# Nanobody edits against a Deinococcus DUF7662 domain

The starting nanobody covers a patch of short helices and loops on a DUF7662 domain-containing protein from Deinococcus. Aromatic side chains form the middle of this surface, with a lysine and an arginine at its edges. All structures are models, and every effect on binding is a judgment from a predicted interface, not a measurement.

Target sequence: MLLLDMKKTSIRISDGEQEFSYLVSSEVAGMLIRQLNDAVFPSPISGEEASRKFDFNQIRPRYRELARHLYGREEETFCMTFSQIEDIIGKSLPASARKYNAWWANTRSHPYSAAWLDIGRRTCELDLGEETVVFQKK

Starting nanobody: QVQLVESGGGLVQPGGSLRLSCAASRSLSIFIPVGWYRQAPGKERESVASHERGYSPKYADSVKGRFTISRDNAKNTVYLQMNSLKPEDTAVYYCTTVDFDSDERSWGQGTQVTVSS

Computed backbone of the complex, before any changes:
């Protein structure tokens, strides 16, 4: 485990002759560790395998149909209204989705975000006033 | 459910300042919005200040320019600096946060602020 600190995490990289140390936020450390793991253990799934069945059981039931919808879209980028999303999931979005920009953040600290992150997309161009959000391919 | 404990309230004269603190029982993700609400006698609880990471803090019109929300993630503490206090700021002040997964809001027990001569 990297040094845990309420503010900063130390990341050390050594090649046996040189050592590099970086002090980064816990958020950045998590991103770097995930990127490193992806590079060391690459996914066997390719673009051609995108037609293969994604296991939607790993997506929270409430957002599973949203994940199916997003997975099936071919556009690089597209906009959806919150109403369109609600029609797809068959339920109202939580009040927080209409109140807080952070609800839509691209972070795994929000487990429900797997509905777009795990199927290969990110939110961007969120507009709470117009009640719209853009989904783009990663 | 996280427990939130407010402190720093009290009696102060008009024009004075107070700094409220809100200690969380455990570390809060920096992505979780934090906020302050207040409830005056006979009135409904109202939002005073809130902050989301990556955005400017939001304030009720009645407190803009006088109140400042901040947080110290190392101490798991949220602050509300209140300057130029007025009698109409008299209320019980609550800190609050929301769990986005359950859509449940957590509240502190509140701290009384009284602004009077």
């Amino acid at each position: 485990m990297l040094l845990l600190d309420m503010k900063k995490t130390s990341i050390r990289i050594s090649d046996g002759e040189q050592e590099f140390s970086y002090l980064v936020s816990s958020e950045v450390a998590g991103m770097l560790i995930r990127q490193l793991n992806d590079a060391v253990f690459p996914s066997p799934i390719s673009g051609e395998e995108a037609s293969r069945k994604f296991d939607f059981n790993q997506i929270r039931p409430r957002y599973r149909e949203l994940a199916r919808h997003l997975y099936g879209r071919e556009e690089e980028t597209f906009c959806m209204t919150f109403s369109q999303i609600e029609d797809i999931i068959g339920k109202s979005l939580p009040a927080s989705a209409r109140k807080y920009n952070a609800w839509w953040a691209n972070t795994r600290s929000h487990p429900y975000s797997a509905a777009w992150l795990d199927i290969g997309r990110r939110t961007c161009e969120l507009d709470l006033g117009e009640e719209t959000v853009v989904f783009q391919k990663k | 459910q996280v427990q939130l404990v407010e402190s720093g309230g009290g009696l102060v004269q008009p024009g004075g300042s107070l700094r409220l603190s809100c200690a969380a029982s455990r570390s809060l993700s920096i992505f979780i919005p934090v906020g302050w609400y207040r409830q005056a006698p006979g009135k409904e609880r109202e939002s005073v200040a809130s902050h989301e990471r990556g955005y400017s803090p939001k304030y009720a019109d009645s407190v803009k320019g006088r109140f400042t929300i901040s947080r110290d993630n190392a101490k798991n503490t949220v602050y509300l600096q209140m300057n130029s206090l007025k009698p109409e700021d008299t209320a019980v002040y609550y800190c609050t946060t929301v769990d986005f997964d359950s859509d449940e809001r957590s509240w502190g027990q509140g701290t009384q602020v009284t602004v009077s001569s």

Numbering runs sequentially along each chain, without an antibody scheme. Edits always refer to the binder, and the baseline is the best design so far.

## 1. Positions 31 and 105

In p.Phe31Asn + p.Arg105Glu, the original CDR1 phenylalanine rests against target Thr107. The CDR3 arginine hydrogen-bonds to target Tyr100 but lies near the positive charge of target Lys99. The pair is predicted to be beneficial and becomes the baseline.

Asn31 adds hydrogen bonds with target Thr107 and, through backbone, His110. Glu105 turns the likely repulsion from Lys99 into a salt bridge. Either could explain the gain.

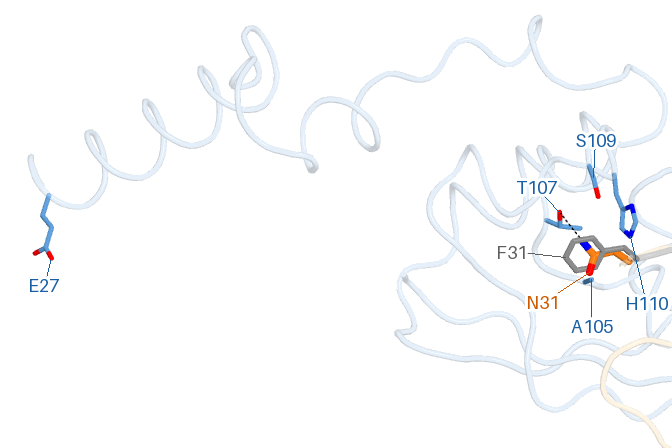
The p.Phe31Asn edit near target Thr107 and His110, with the old side chain gray, the new one orange and target residues blue. Each close-up shows one of several predicted models, with close polar atoms joined by dashes; the text goes by what most predictions agree on, which may be fewer bonds.

## 2. Positions 32 and 33

The edits p.Ile32Phe + p.Pro33Tyr replace CDR1 residues that graze target His110 and lie against target Tyr100, respectively. The predicted effect is neutral, so the baseline stays.

Phe32 reaches target Ala105, Thr107 and His110, and Tyr33 still meets target Tyr100. Binder Asn31 loses its contacts, however, which may cancel the added packing.

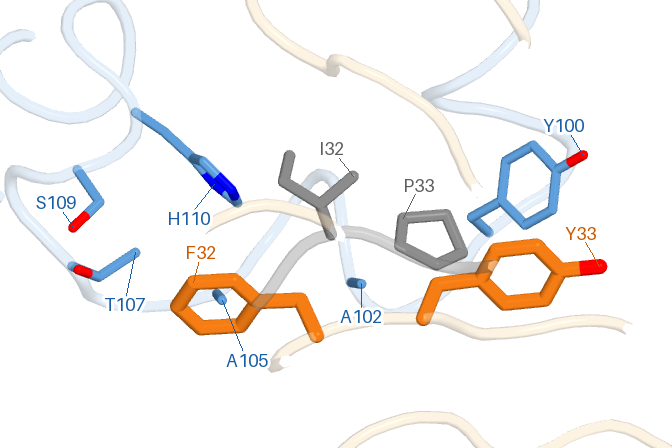
The edits p.Ile32Phe + p.Pro33Tyr beside target Tyr100, Ala105, Thr107 and His110.

## 3. Positions 52, 55 and 101

This trial makes p.Glu52Arg + p.Tyr55Trp + p.Asp101Glu. In CDR2, Glu52 lies against target Tyr100 and Asn101 and hydrogen-bonds to the backbone of target Asn101 and Ala102, while Tyr55 touches that same asparagine. In CDR3, Asp101 pairs with target Arg60. Computed binding drops sharply.

No reliable pose emerges. Arginine cannot accept backbone hydrogen bonds as a carboxylate does, making it a plausible but unisolated cause.

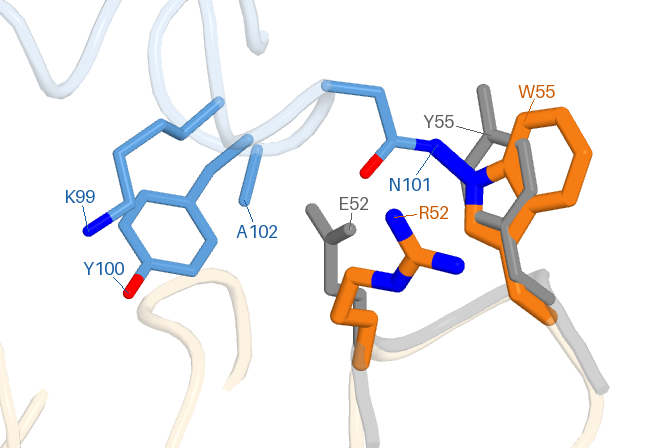
The edits p.Glu52Arg + p.Tyr55Trp near target Tyr100, Asn101 and Ala102.

## 4. Positions 31 and 55

With p.Asn31Phe + p.Tyr55Phe, the edited residues are the asparagine bonded to target Thr107 and His110 and the tyrosine against target Asn101. The variant ranks lower.

Both phenylalanines still pack, but the hydrogen bonds at binder position 31 disappear. That loss may be responsible, though the missing tyrosine hydroxyl could also matter.

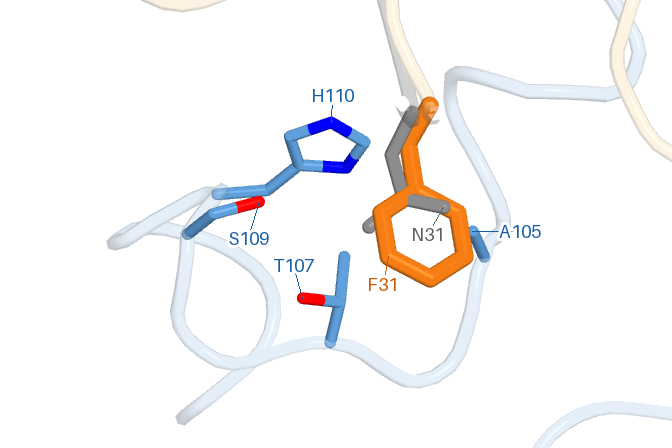
The p.Asn31Phe edit beside target Thr107 and His110.

## 5. Positions 31, 100 and 103

Here p.Asn31Ile + p.Phe100His + p.Asp103Tyr alters the same asparagine and two CDR3 residues. Phe100 nestles among target Ser96, Tyr100, Ala102, Trp103, His110 and Tyr112, while Asp103 touches target Pro94 and hydrogen-bonds to Ala95 and Ser96. Predicted affinity is lower.

The binder shifts: Ile31 has no stable partner, His100 meets only target Ser109, and Tyr103 takes over much of the aromatic pocket. This substitute packing apparently fails to repay the lost interactions.

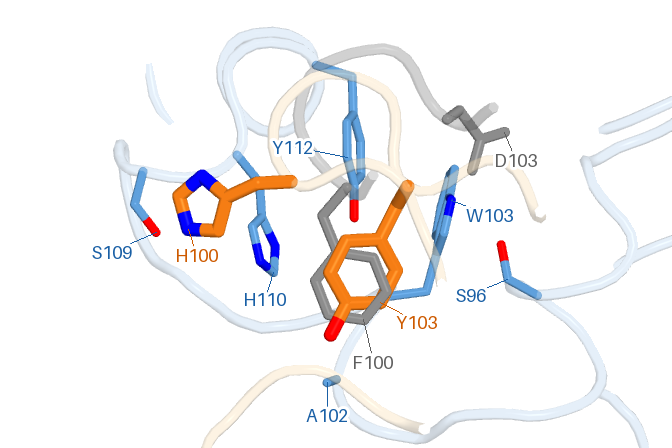
The edits p.Asp103Tyr + p.Phe100His near target Trp103, Ser109 and Tyr112, with the old binder laid onto the new pose.

## 6. Positions 52 and 100

The pair p.Glu52Asp + p.Phe100Asn changes the glutamate that holds the target backbone and the ring in the aromatic pocket. It is expected to be a much weaker binder.

The model finds no convincing placement. Aspartate may be too short to reach the backbone, and asparagine is probably too small and polar for the pocket.

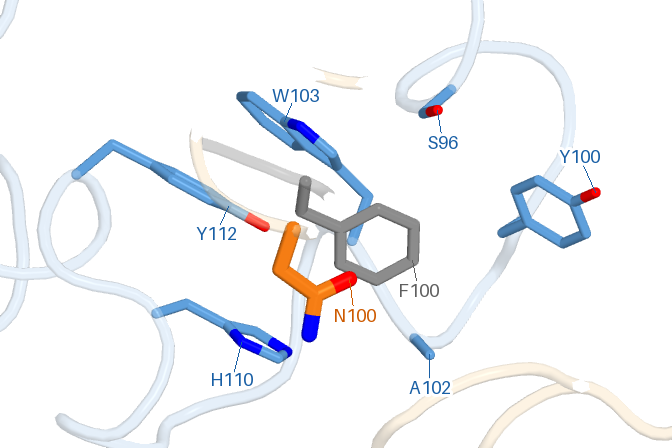
The p.Phe100Asn edit among target Tyr100, Trp103 and Tyr112, with the variant laid onto the earlier pose.

## 7. Positions 55 and 100

In p.Tyr55Arg + p.Phe100Leu, the replaced rings are those against target Asn101 and inside the pocket. Computed binding goes down.

Arg55 still touches target Asn101. Leu100 keeps part of the pocket and gains a backbone hydrogen bond with target Trp103, but misses His110 and Tyr112. Binder Asn31 also loses its contacts. A ring may suit this aromatic rim better.

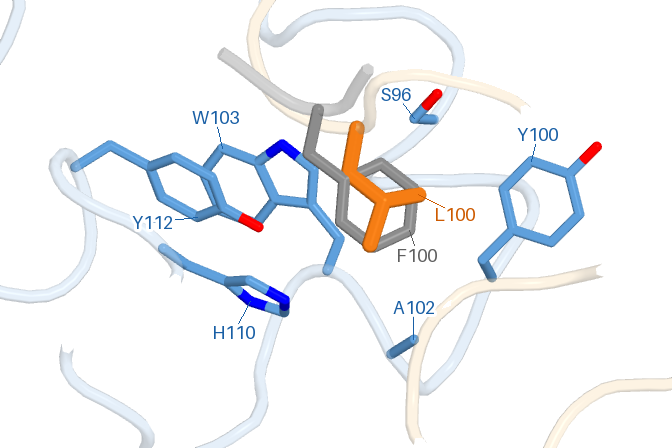
The p.Phe100Leu edit among target Trp103, His110 and Tyr112.

## 8. Positions 52, 100 and 101

The edits p.Glu52Gly + p.Phe100Leu + p.Asp101Arg replace the backbone-binding glutamate, the pocket ring and the partner of target Arg60. They are predicted to be strongly deleterious.

The complex has no dependable pose. Leu100 allowed one in trial 7, so suspicion falls on the deleted carboxylate at position 52 and the positive charge introduced near target Arg60.

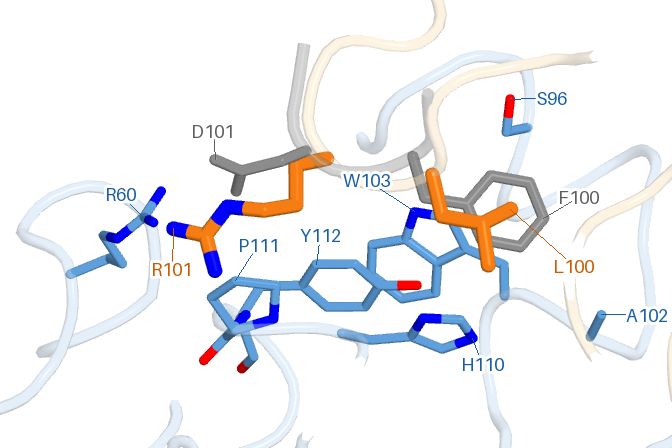
The edits p.Phe100Leu + p.Asp101Arg near target Arg60, Trp103 and Tyr112, with the variant laid onto the earlier pose.

## 9. Positions 33, 55 and 98

For p.Pro33Ala + p.Tyr55Lys + p.Val98Arg, the proline and CDR3 valine both rest on target Tyr100, and the tyrosine on target Asn101. The design ranks far lower.

Its placement is unresolved. The edits may strip packing from target Tyr100 while bringing positive charge toward target Lys99.

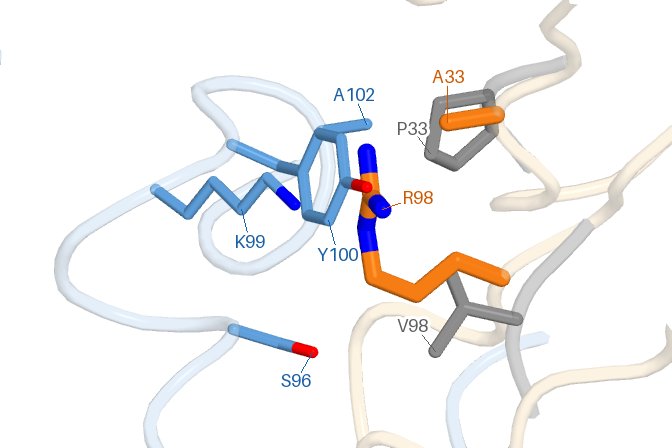
The edits p.Val98Arg + p.Pro33Ala near target Lys99 and Tyr100, with the variant laid onto the earlier pose.

## 10. Positions 100, 101 and 102

Within CDR3, p.Phe100Tyr + p.Asp101Asn + p.Ser102Leu changes the pocket ring, the aspartate paired with target Arg60 and a serine without a lasting contact. Predicted affinity is higher, and this becomes the baseline.

The pose moves. Binder Tyr100 lies against only target His110 and Tyr112, binder Asn101 makes a backbone hydrogen bond with target Arg60, and Leu102 brushes that arginine. Binder Asn31 loses its hydrogen bonds, but binder Pro33, Tyr37 and Ser50 gain packing on target Ala102, Lys99 and Tyr100, respectively. The benefit may come from this overall reseating.

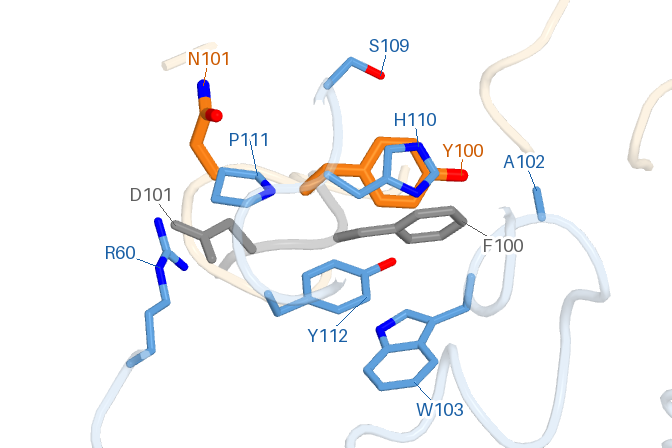
The edits p.Phe100Tyr + p.Asp101Asn near target Arg60, His110 and Tyr112.

## 11. Positions 35 and 55

The pair p.Gly35Arg + p.Tyr55Arg replaces a CDR1 glycine just touching target Tyr100 and the tyrosine against target Asn101. Computed binding falls steeply.

No trustworthy pose remains. Arg55 permitted one on the earlier baseline, so crowding by Arg35 is a reasonable suspect.

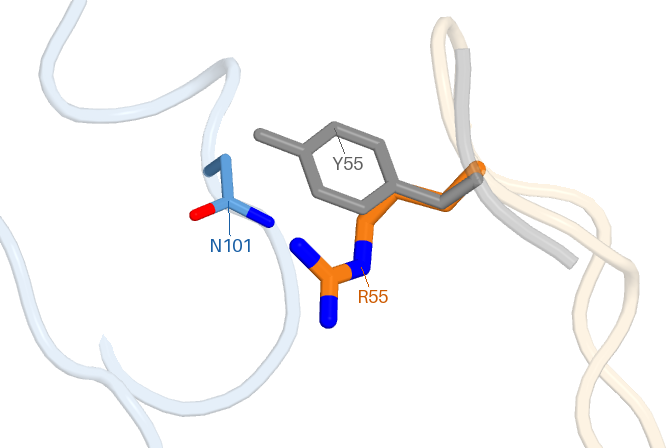
The p.Tyr55Arg edit beside target Asn101, with the variant laid onto the earlier pose.

## 12. Positions 33 and 55

In p.Pro33Asp + p.Tyr55Ile, the proline now contacts target Tyr100 and Ala102, and the tyrosine still covers target Asn101. A much weaker binder is expected.

The model cannot place it with confidence. Aspartate may put charge against a nonpolar patch, while isoleucine lacks tyrosine's flat face.

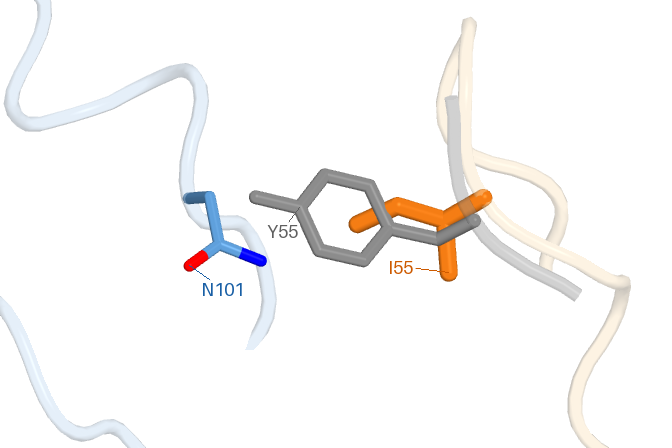
The p.Tyr55Ile edit beside target Asn101, with the variant laid onto the earlier pose.

## 13. Positions 98, 100 and 101

The edits p.Val98Ile + p.Tyr100Phe + p.Asn101Asp include two reversions. The old residues touch target Ser96 and Tyr100, His110 and Tyr112, and Arg60, respectively. The set is predicted to be deleterious.

Ile98 keeps only target Tyr100. The pose shifts, restoring the filled pocket and the Arg60 salt bridge but losing the packing that binder Pro33, Tyr37 and Ser50 gained in trial 10. That packing may be worth more than the restored contacts.

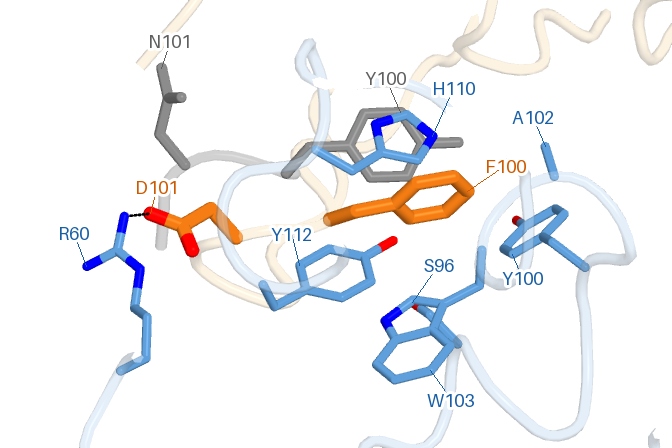
The edits p.Tyr100Phe + p.Asn101Asp near target Arg60, Trp103 and Tyr112.

## 14. Positions 50 and 104

With p.Ser50Asn + p.Glu104Arg, the CDR2 serine lies against target Tyr100, whereas the CDR3 glutamate has no regular partner. The variant ranks higher and becomes the baseline.

Asn50 keeps the serine's contact, and Arg104 finds none. Binder Tyr37 loses its packing on target Lys99, Asp103 its salt bridge to target Arg62, and Glu105 its hydrogen bond to target Ser96. The contacts do not explain the gain.

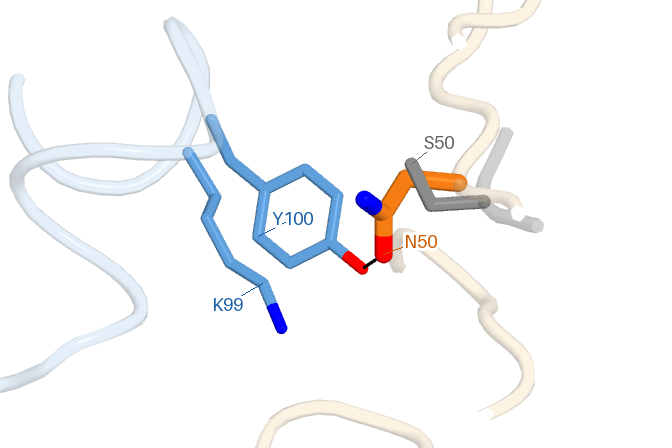
The p.Ser50Asn edit near target Lys99 and Tyr100.

## 15. Positions 31, 35 and 103

In p.Asn31Ile + p.Gly35Val + p.Asp103Leu, the asparagine and glycine skim target Ala102 and Tyr100. The aspartate hydrogen-bonds to target Tyr63 and Trp103 and rests against Tyr112. Predicted affinity is far lower.

No credible pose is found. Leucine cannot make those side-chain hydrogen bonds, and valine may crowd the glycine's position.

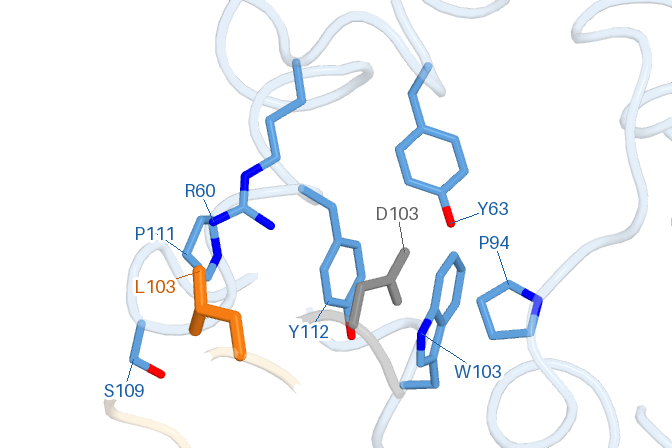
The p.Asp103Leu edit near target Tyr63, Trp103 and Tyr112, with the variant laid onto the earlier pose.

## What this target wants

The best design comes from trial 14 and carries p.Phe31Asn + p.Ser50Asn + p.Phe100Tyr + p.Asp101Asn + p.Ser102Leu + p.Glu104Arg + p.Arg105Glu. It ranks far above the start, with a moderately confident predicted interface.

Final nanobody: QVQLVESGGGLVQPGGSLRLSCAASRSLSINIPVGWYRQAPGKERESVANHERGYSPKYADSVKGRFTISRDNAKNTVYLQMNSLKPEDTAVYYCTTVDYNLDRESWGQGTQVTVSS

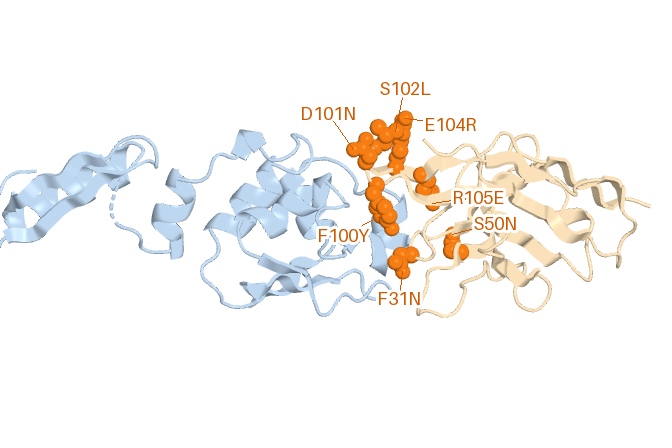
The final complex, with the target pale blue, the binder pale orange and side chains that differ from the start shown as orange spheres.

Every trial combines edits, so single-position preferences are inferences. The predictions favor surrounding target Tyr100 with compact binder residues: Pro33, Gly35, Asn50 and Val98. They favor Glu52 against the backbone of target Asn101 and Ala102, with Tyr55 alongside. Binder Tyr37 hydrogen-bonds to target Lys99, and an acid at position 105 complements its charge.

In CDR3, the preferred arrangement puts binder Tyr100 against target His110 and Tyr112, neutral Asn101 by target Arg60, and Asp103 within hydrogen-bonding reach of target Tyr63 and Trp103.

The predictions argue against replacing binder Glu52 or Tyr55, enlarging Gly35, putting charge at positions 33 or 98, giving up the six-membered ring at 100, or making 103 hydrophobic.